The binder covers a patch of the target made of a short stretch of strand and the loops around it, with hydrophobic side chains toward one side and a cluster of charged ones toward the other. The target is an AA1-like domain-containing protein from Xylariales, possibly a single domain of it, and the binder is a 77-residue minibinder.

Target sequence: MFFKLLTLAAATTAATIPRDALVPSAEYIWQVTSWQAGLSHGNPEAPITAWYAFSISAAEFGDNSSHIPAFAARCTGDADGRPLSSNLSSCSFETTGSASESIVSARVLPNDEFSQAHIAVYYVLHSDDETKTTRNFTVTIVEDWARERPPHNFTVKPDEVEI

Starting binder sequence: MKKGIKLKFLKPVEAKDFEEVMEKALELAKKKYILSEEEVKEIAKKEGIEVENFSNGSSINYFYDSEEKKLYVEIPL

Here is the predicted structure of the unmutated complex.
Amino acid sequence: MFFKLLTLAAATTAATIPRDALVPSAEYIWQVTSWQAGLSHGNPEAPITAWYAFSISAAEFGDNSSHIPAFAARCTGDADGRPLSSNLSSCSFETTGSASESIVSARVLPNDEFSQAHIAVYYVLHSDDETKTTRNFTVTIVEDWARERPPHNFTVKPDEVEI
Amino acid sequence: MKKGIKLKFLKPVEAKDFEEVMEKALELAKKKYILSEEEVKEIAKKEGIEVENFSNGSSINYFYDSEEKKLYVEIPL
């Protein structure tokens, strides 16, 4: 009968190994797709304006006590002035069946770095249930005024804010 | 389909210099209305600017890629 000497390489330090690449828990994130933005003017003497167009969406998230429905919207707008900025512009829902009173809107925030777009996106969720609660989510998208690399798609992580 | 030119700045453009470099591109765009395409290309080469043919331009557009530090300008014909 042969005995193999098995050296047991027990990793007694397995609990101490850094795990920087651990898969995170599911998080509430928004998808930005078909990002387009730019700075333009019709002739050399006209003031520079900015424009943007993108789709933004979220998958259904949460459980029975904190459910967030899916949404998909198209956001377009323009900005002017120094610094470049805009008022709120309502986004158009791209799908039917969203909560009827919920709103997605966007605006260009003023900022000192002329080369970058700072676009705030707001999602106001009105619950349809008997509580009639309102939840507010916001993110600021920071992207270059660029369209040289379409399609430009990315994710953003909104914050829930209290009012 | 409309024709135009695209300017690509060969030297890196820092974000703080973006507006100044935009003004240089605008001056070249103004010369496009007076000079031949070849004359504009020669001036751009002296300024370290690559010129490409571009179609479907309708306005002057400025694009900055901060990752590559590259400025692009589309100028319609």

Every structure and outcome here is computed rather than measured, with effects on binding inferred from models of the complex. Each trial makes a substitution in the best design so far and is compared with that design.

## Trial 1: Y62F

Problem: Binder Y62, in strand 3, pairs its backbone with target L39, packs against L39, H41 and I48, and hydrogen-bonds to H41. Is predicted binding diminished by Y62F?

Solution: Yes, it is diminished, and the starting design stays. The variant cannot be placed reliably on the target. Phenylalanine lacks only the hydroxyl, which suggests that the hydrogen bond to H41 matters.

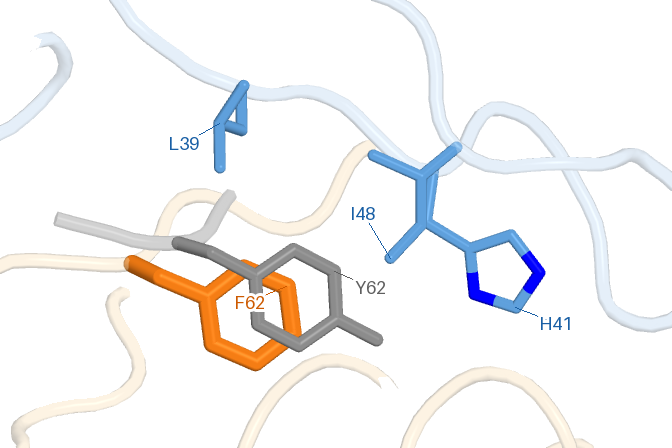
Y62F beside target L39, H41 and I48, with the old side chain gray, the new one orange and target residues blue. Each close-up shows one of several predicted models, with close polar atoms joined by dashes; a bond that most other predictions lack is treated as absent in the text.

## Trial 2: I60V

Problem: Binder I60, also in strand 3, pairs its backbone with target H41 and lies against H41, N43 and P44. Can I60V be expected to benefit binding?

Solution: No, it is predicted to be detrimental and is dropped. No dependable complex emerges. Valine is one carbon smaller and may fill this spot less well.

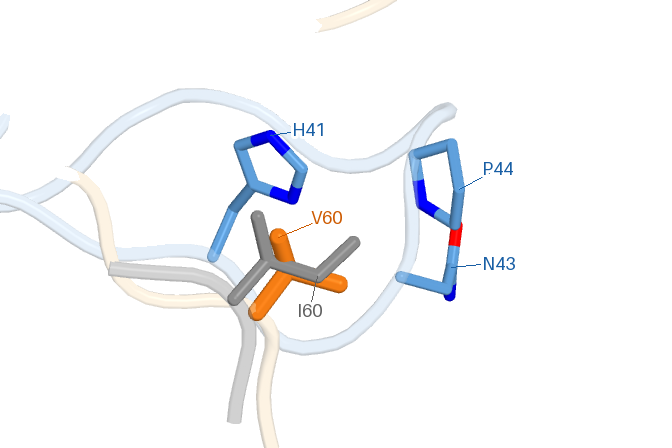
I60V with target H41, N43 and P44.

## Trial 3: Y62K

Problem: Y62K replaces the binder ring that rests on target L39, H41 and I48. How does it affect predicted recognition?

Solution: Recognition suffers, and tyrosine stays. The variant's position is uncertain, but a flexible, charged chain is probably a poor replacement for a ring on this largely hydrophobic surface.

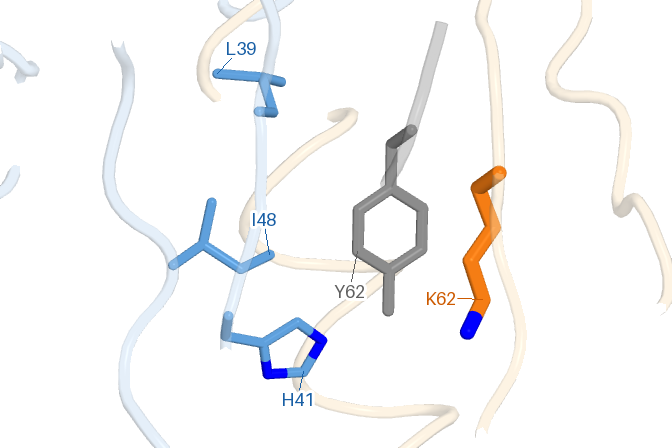
Y62K laid onto the earlier design's pose, with target L39, H41 and I48.

## Trial 4: I60R

Problem: Suppose the binder acquires I60R, at the position touching target H41, N43 and P44. Which way would predicted binding move?

Solution: Downward, so the substitution is discarded. The model finds no convincing arrangement. Long, charged arginine presumably cannot reproduce the compact fit of isoleucine.

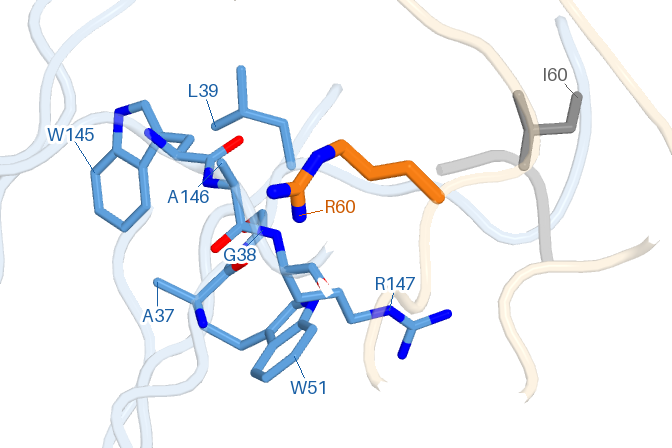
I60R laid onto the earlier design's pose, with target A37, G38, L39, W51, W145, A146 and R147.

## Trial 5: K30H

Problem: Binder K30, in helix 1, leans on target P44. After K30H, does predicted binding go down?

Solution: Yes, it goes down, and lysine is retained. There is no trustworthy complex to inspect. Histidine is shorter and mostly uncharged, so it may lack the reach or charge that suits this loop.

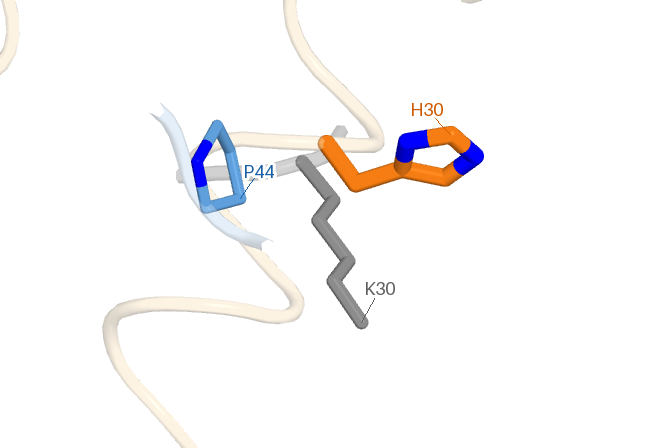
K30H next to target P44.

## Trial 6: Y62G

Problem: Y62G removes the binder side chain that contacts target L39, H41 and I48. Is predicted binding diminished?

Solution: Yes, and the starting design remains the best so far. The binder has no well-defined placement. Glycine gives up both the ring and the hydroxyl, and its flexibility may also loosen the strand.

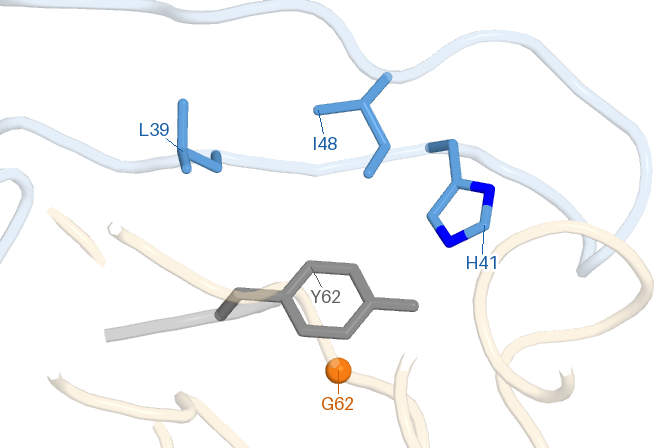
Y62G laid onto the earlier design's pose, with target L39, H41 and I48.

## Trial 7: I60K

Problem: Binder I60 offers a branched hydrocarbon to target H41, N43 and P44. Can I60K be regarded as beneficial in the model?

Solution: No, it is detrimental and is set aside. The predicted complex is unreliable, as with valine and arginine. Together these results suggest that isoleucine's particular size and shape count.

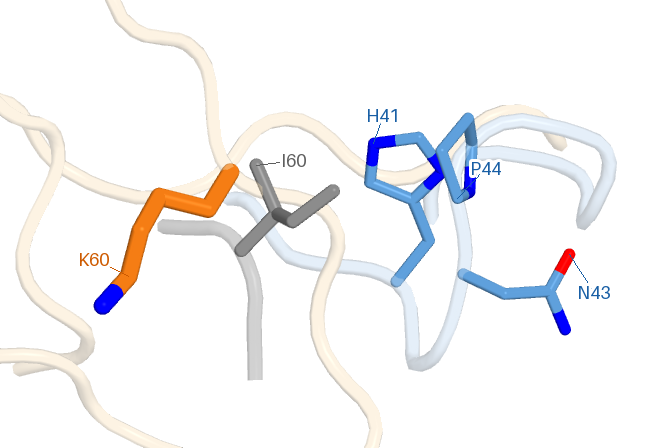
I60K laid onto the earlier design's pose, with target H41, N43 and P44.

## Trial 8: A15K

Problem: Binder A15, in helix 1, only grazes target E113 and S115. What does A15K do to predicted recognition?

Solution: Recognition improves greatly, and this becomes the best design so far. K15 packs against target S115 and hydrogen-bonds to Q116. Elsewhere, binder K30 gains a salt bridge with target E45, I60 gains a backbone hydrogen bond to S40, and M22 shifts from I48 to L39, while Y72 leaves E148. The benefit may come from this broader resettling as well as from the lysine's own contacts.

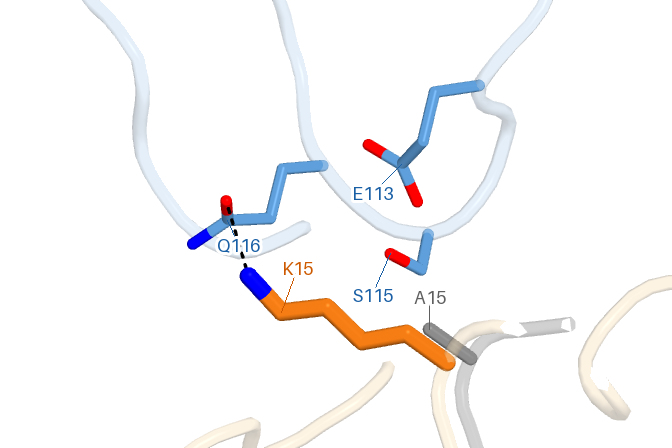
A15K with target E113, S115 and Q116.

## Trial 9: K15S

Problem: Binder K15 now touches target S115 and Q116. If the design acquires K15S, which way would predicted binding move?

Solution: Upward, and S15 is carried forward. Serine only brushes target E113 and S115. Binder D65 forms a salt bridge with target R149, while N61 loses a hydrogen bond to S40. Evidently lysine's own contacts are dispensable. Serine touches about as little as alanine did, so the local contacts do not explain its advantage.

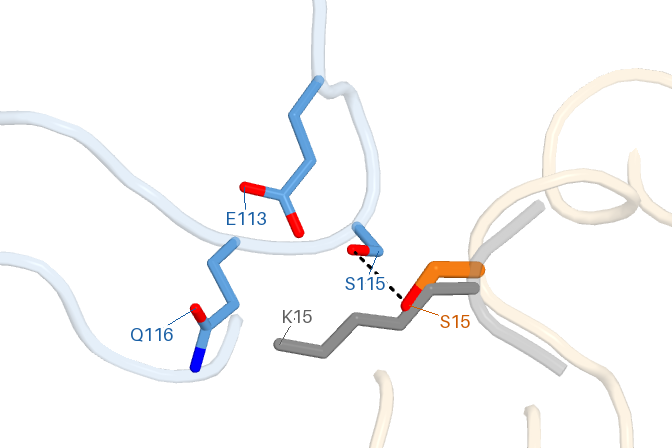
K15S with target E113, S115 and Q116.

## Trial 10: Y72I

Problem: In the best design so far, binder Y72 in strand 4 packs against target R149 and hydrogen-bonds to it. After Y72I, does predicted binding go down?

Solution: Yes, it goes down, so tyrosine stays. I72 has no stable contact with the target, and the salt bridges from binder K6 to target E148 and from D65 to R149 disappear. Tyrosine's ring and hydroxyl may hold R149 in place and so organize this charged region.

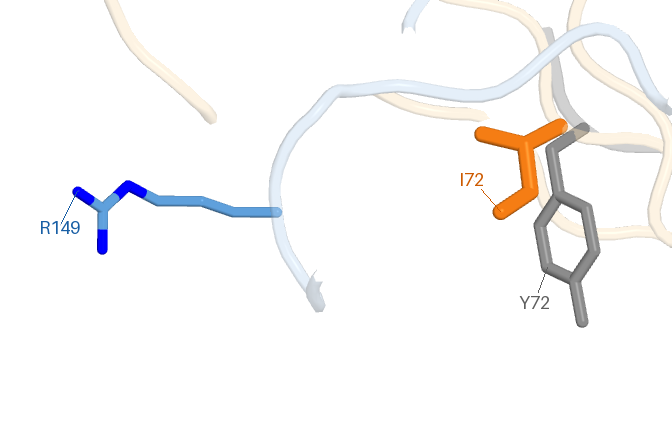
Y72I beside target R149.

## Trial 11: K32R

Problem: Binder K32, in helix 1, makes no lasting contact with the target. Is predicted binding diminished by K32R?

Solution: Yes, sharply, and the substitution is dropped. R32 also stays clear of the target. Binder Y72 gains contact with target E148, but the links from K6 to E148, I60 to S40 and N61 to W51 are lost. Nothing at position 32 itself explains so large an effect from a substitution that preserves charge.

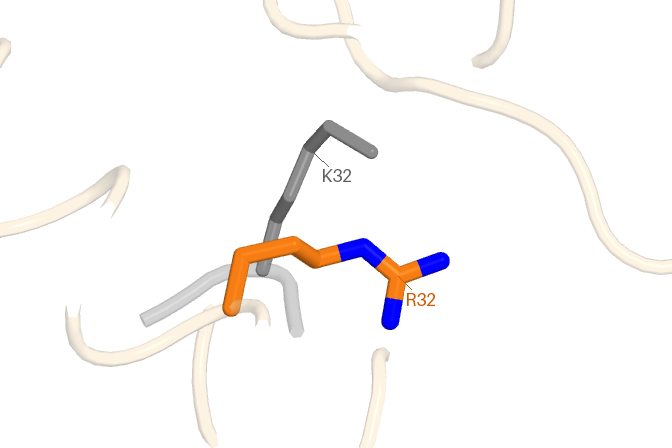
K32R, with no target residue close enough to be drawn.

## Trial 12: I60N

Problem: Binder I60 now hydrogen-bonds through its backbone to target S40 and H41 and packs against H41 and P44. Can I60N be expected to help binding?

Solution: No, it is predicted to be highly detrimental, and isoleucine stays. No credible complex is found. Asparagine is similar in size but polar, and is less suited to strands. Taken with the other replacements, this suggests a need for both hydrophobicity and the right shape.

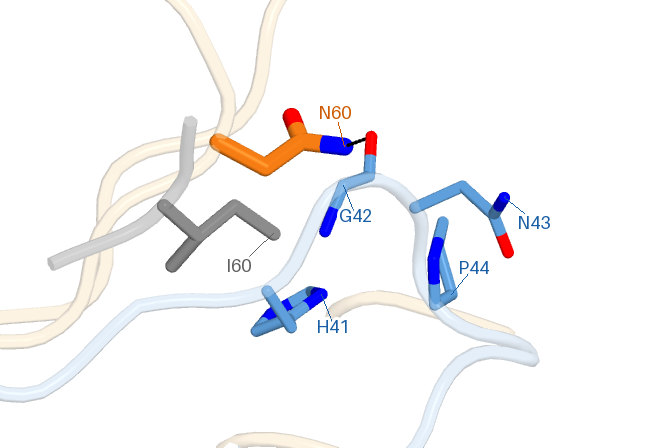
I60N with target H41, G42, N43 and P44.

## Trial 13: N53V

Problem: Binder N53, in strand 2, has no consistent contact with the target. How does N53V affect predicted recognition?

Solution: Recognition suffers badly, and the variant is discarded. V53 does not engage the target either, yet binder K6, I60 and D65 lose their links to target E148, S40 and R149, respectively. An indirect effect on the binder's sheet is possible, though the contacts do not reveal a cause.

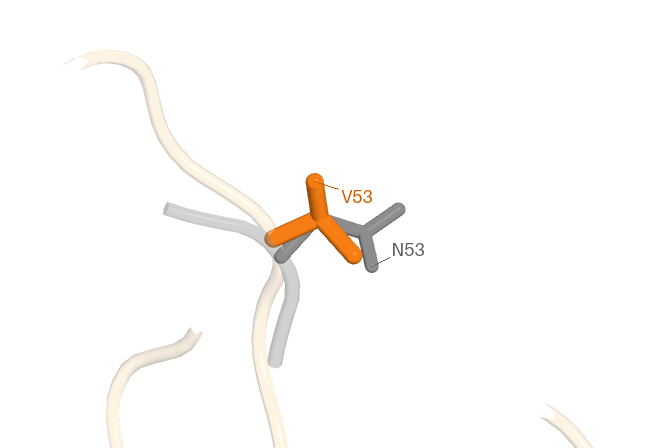
N53V, with no target residue near enough to be drawn.

## Trial 14: Y72W

Problem: Binder Y72 holds target R149 through packing and a hydrogen bond. With Y72W, which way would predicted binding move?

Solution: Steeply downward, so Y72 remains. W72 lies against target E148 instead of R149. Contacts from binder I60 to target S40, N61 to W51 and F63 to W145 also vanish. Both isoleucine and tryptophan give up R149, so tyrosine's shape and hydroxyl seem to matter more than hydrophobic bulk.

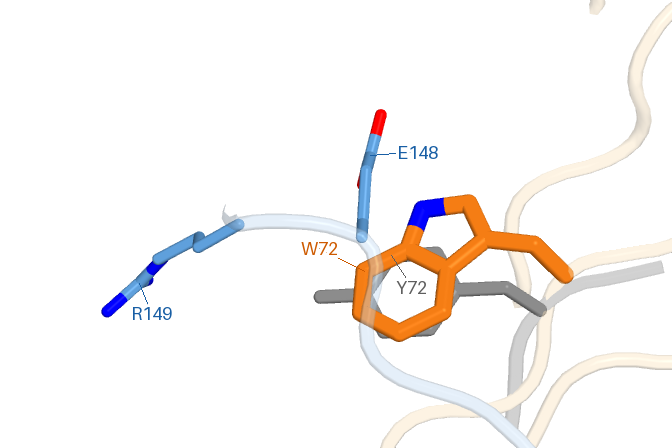
Y72W with target E148 and R149.

## Trial 15: Y62F

Problem: Y62F is now tried in the design carrying S15, where binder Y62 still touches target L39, H41 and I48 and hydrogen-bonds to H41. Does predicted binding go down?

Solution: Yes, it goes down, and tyrosine is kept. This time the contacts can be examined. F62 keeps its backbone pairing with target L39 and its packing on L39 and H41, but loses I48 and the hydrogen bond to H41. Binder M22 also leaves L39, and I60 no longer packs against H41. The hydroxyl probably helps seat the ring and its neighbours.

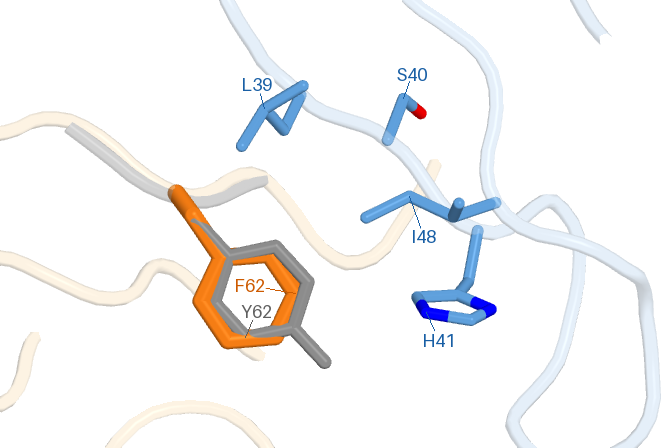
Y62F with target L39, S40, H41 and I48.

## Trial 16: F63D

Problem: Binder F63, in strand 3, nestles against target G38, W51, W145, A146 and R147. Is predicted binding diminished by F63D?

Solution: Yes, severely, and F63 stays. D63 touches target A146 and R149 and hydrogen-bonds to the backbone of R147, but abandons G38 and both tryptophans. Binder N61 and D65 gain packing on target R147 and R149, while M22, I60 and N61 lose links to L39, S40 and W51. Even with arginines nearby, a small acid seems unable to replace a ring in this aromatic pocket.

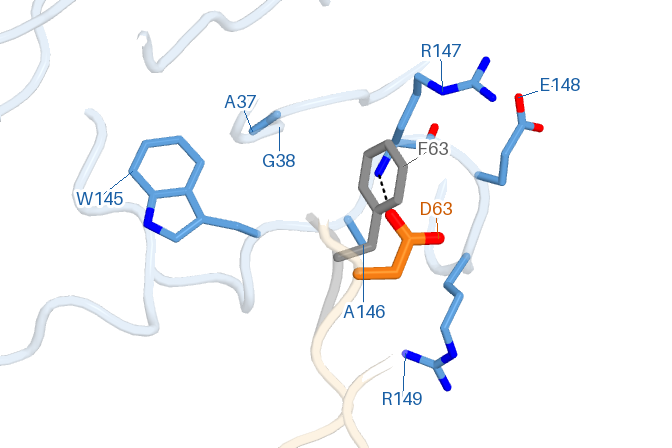
F63D with target A37, G38, W145, A146, R147, E148 and R149.

## Trial 17: Y64F

Problem: Binder Y64, in strand 3, packs against target S115 and pairs its backbone with W145. Can Y64F be regarded as beneficial in the model?

Solution: No, it is strongly detrimental and is not kept. F64 touches target D144 in place of S115, and the pairing with W145 is gone. Binder I60, N61 and Y62 also lose contacts with target S40, W51 and I48. The hydroxyl may help position the strand, although it shows no hydrogen bond to the target that would explain this.

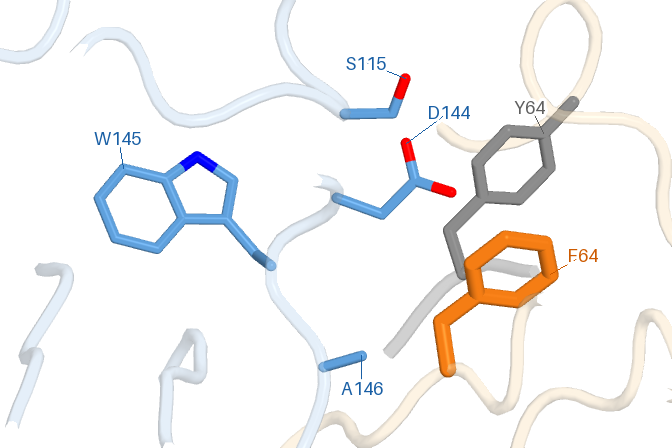
Y64F with target S115, D144, W145 and A146.

## Trial 18: S66H

Problem: Binder S66, in the loop after strand 3, hydrogen-bonds to target D144 through both backbone and side chain. What does S66H do to predicted recognition?

Solution: Recognition suffers greatly, and serine stays. H66 keeps the backbone bond and packs against target Q116 and D144, but the side-chain bond is lost. So are links from binder M22, I60 and N61 to target L39, S40 and W51. A small hydroxyl probably fits beside the aspartate better than a bulky ring.

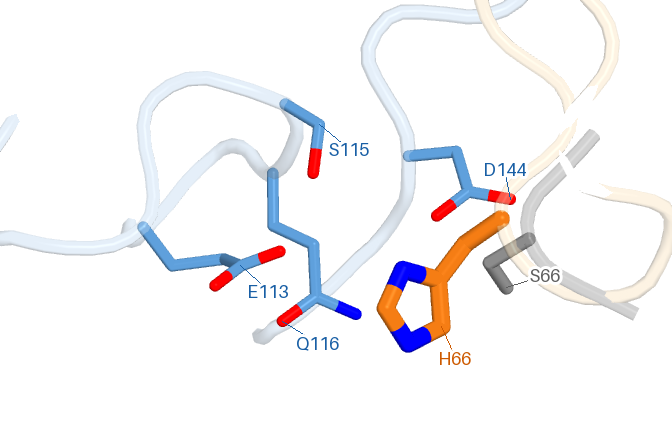
S66H with target E113, S115, Q116 and D144.

## What the target wants

The best design overall comes from trial 9 and differs from the start only by A15S. Its interface is modelled with confidence, and its predicted binding is far better than that of the starting design.

Final binder sequence: MKKGIKLKFLKPVESKDFEEVMEKALELAKKKYILSEEEVKEIAKKEGIEVENFSNGSSINYFYDSEEKKLYVEIPL

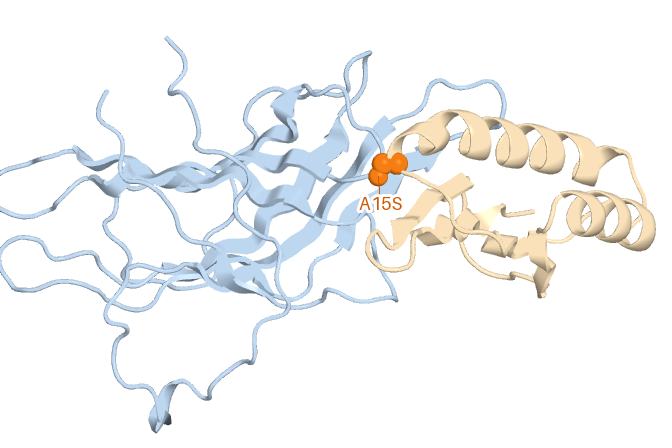
The whole final complex, with the target pale blue, the binder pale orange and the side chain that differs from the start as orange spheres.

The predictions favor a binder whose strand 3 pairs with the target backbone at L39, H41 and W145. Along that strand they favor isoleucine at 60 against target H41 and P44, tyrosine at 62 to pack and hydrogen-bond at H41, phenylalanine at 63 against W51 and W145, and tyrosine at 64 beside S115. Beyond it, they favor a small serine at 66 for target D144 and tyrosine at 72 for R149.

In helix 1, serine is preferred at 15 despite scant contact, and lysine is preferred to histidine at 30, near target P44 and E45. Binder F18, M22, L26 and Y33 add hydrophobic packing, while K6, E19, D65 and E74 form salt bridges with target E148, R82, R149 and R147, respectively. None of these packing or charged residues is tested by substitution.

The predictions argue against charged, polar or smaller replacements at binder positions 60, 62 and 63, against removing the hydroxyls at 62, 64 and 72, and against a bulky ring at 66. They also give no reason to assume that a conservative or distant substitution is harmless, since both K32R and N53V sharply lower predicted binding.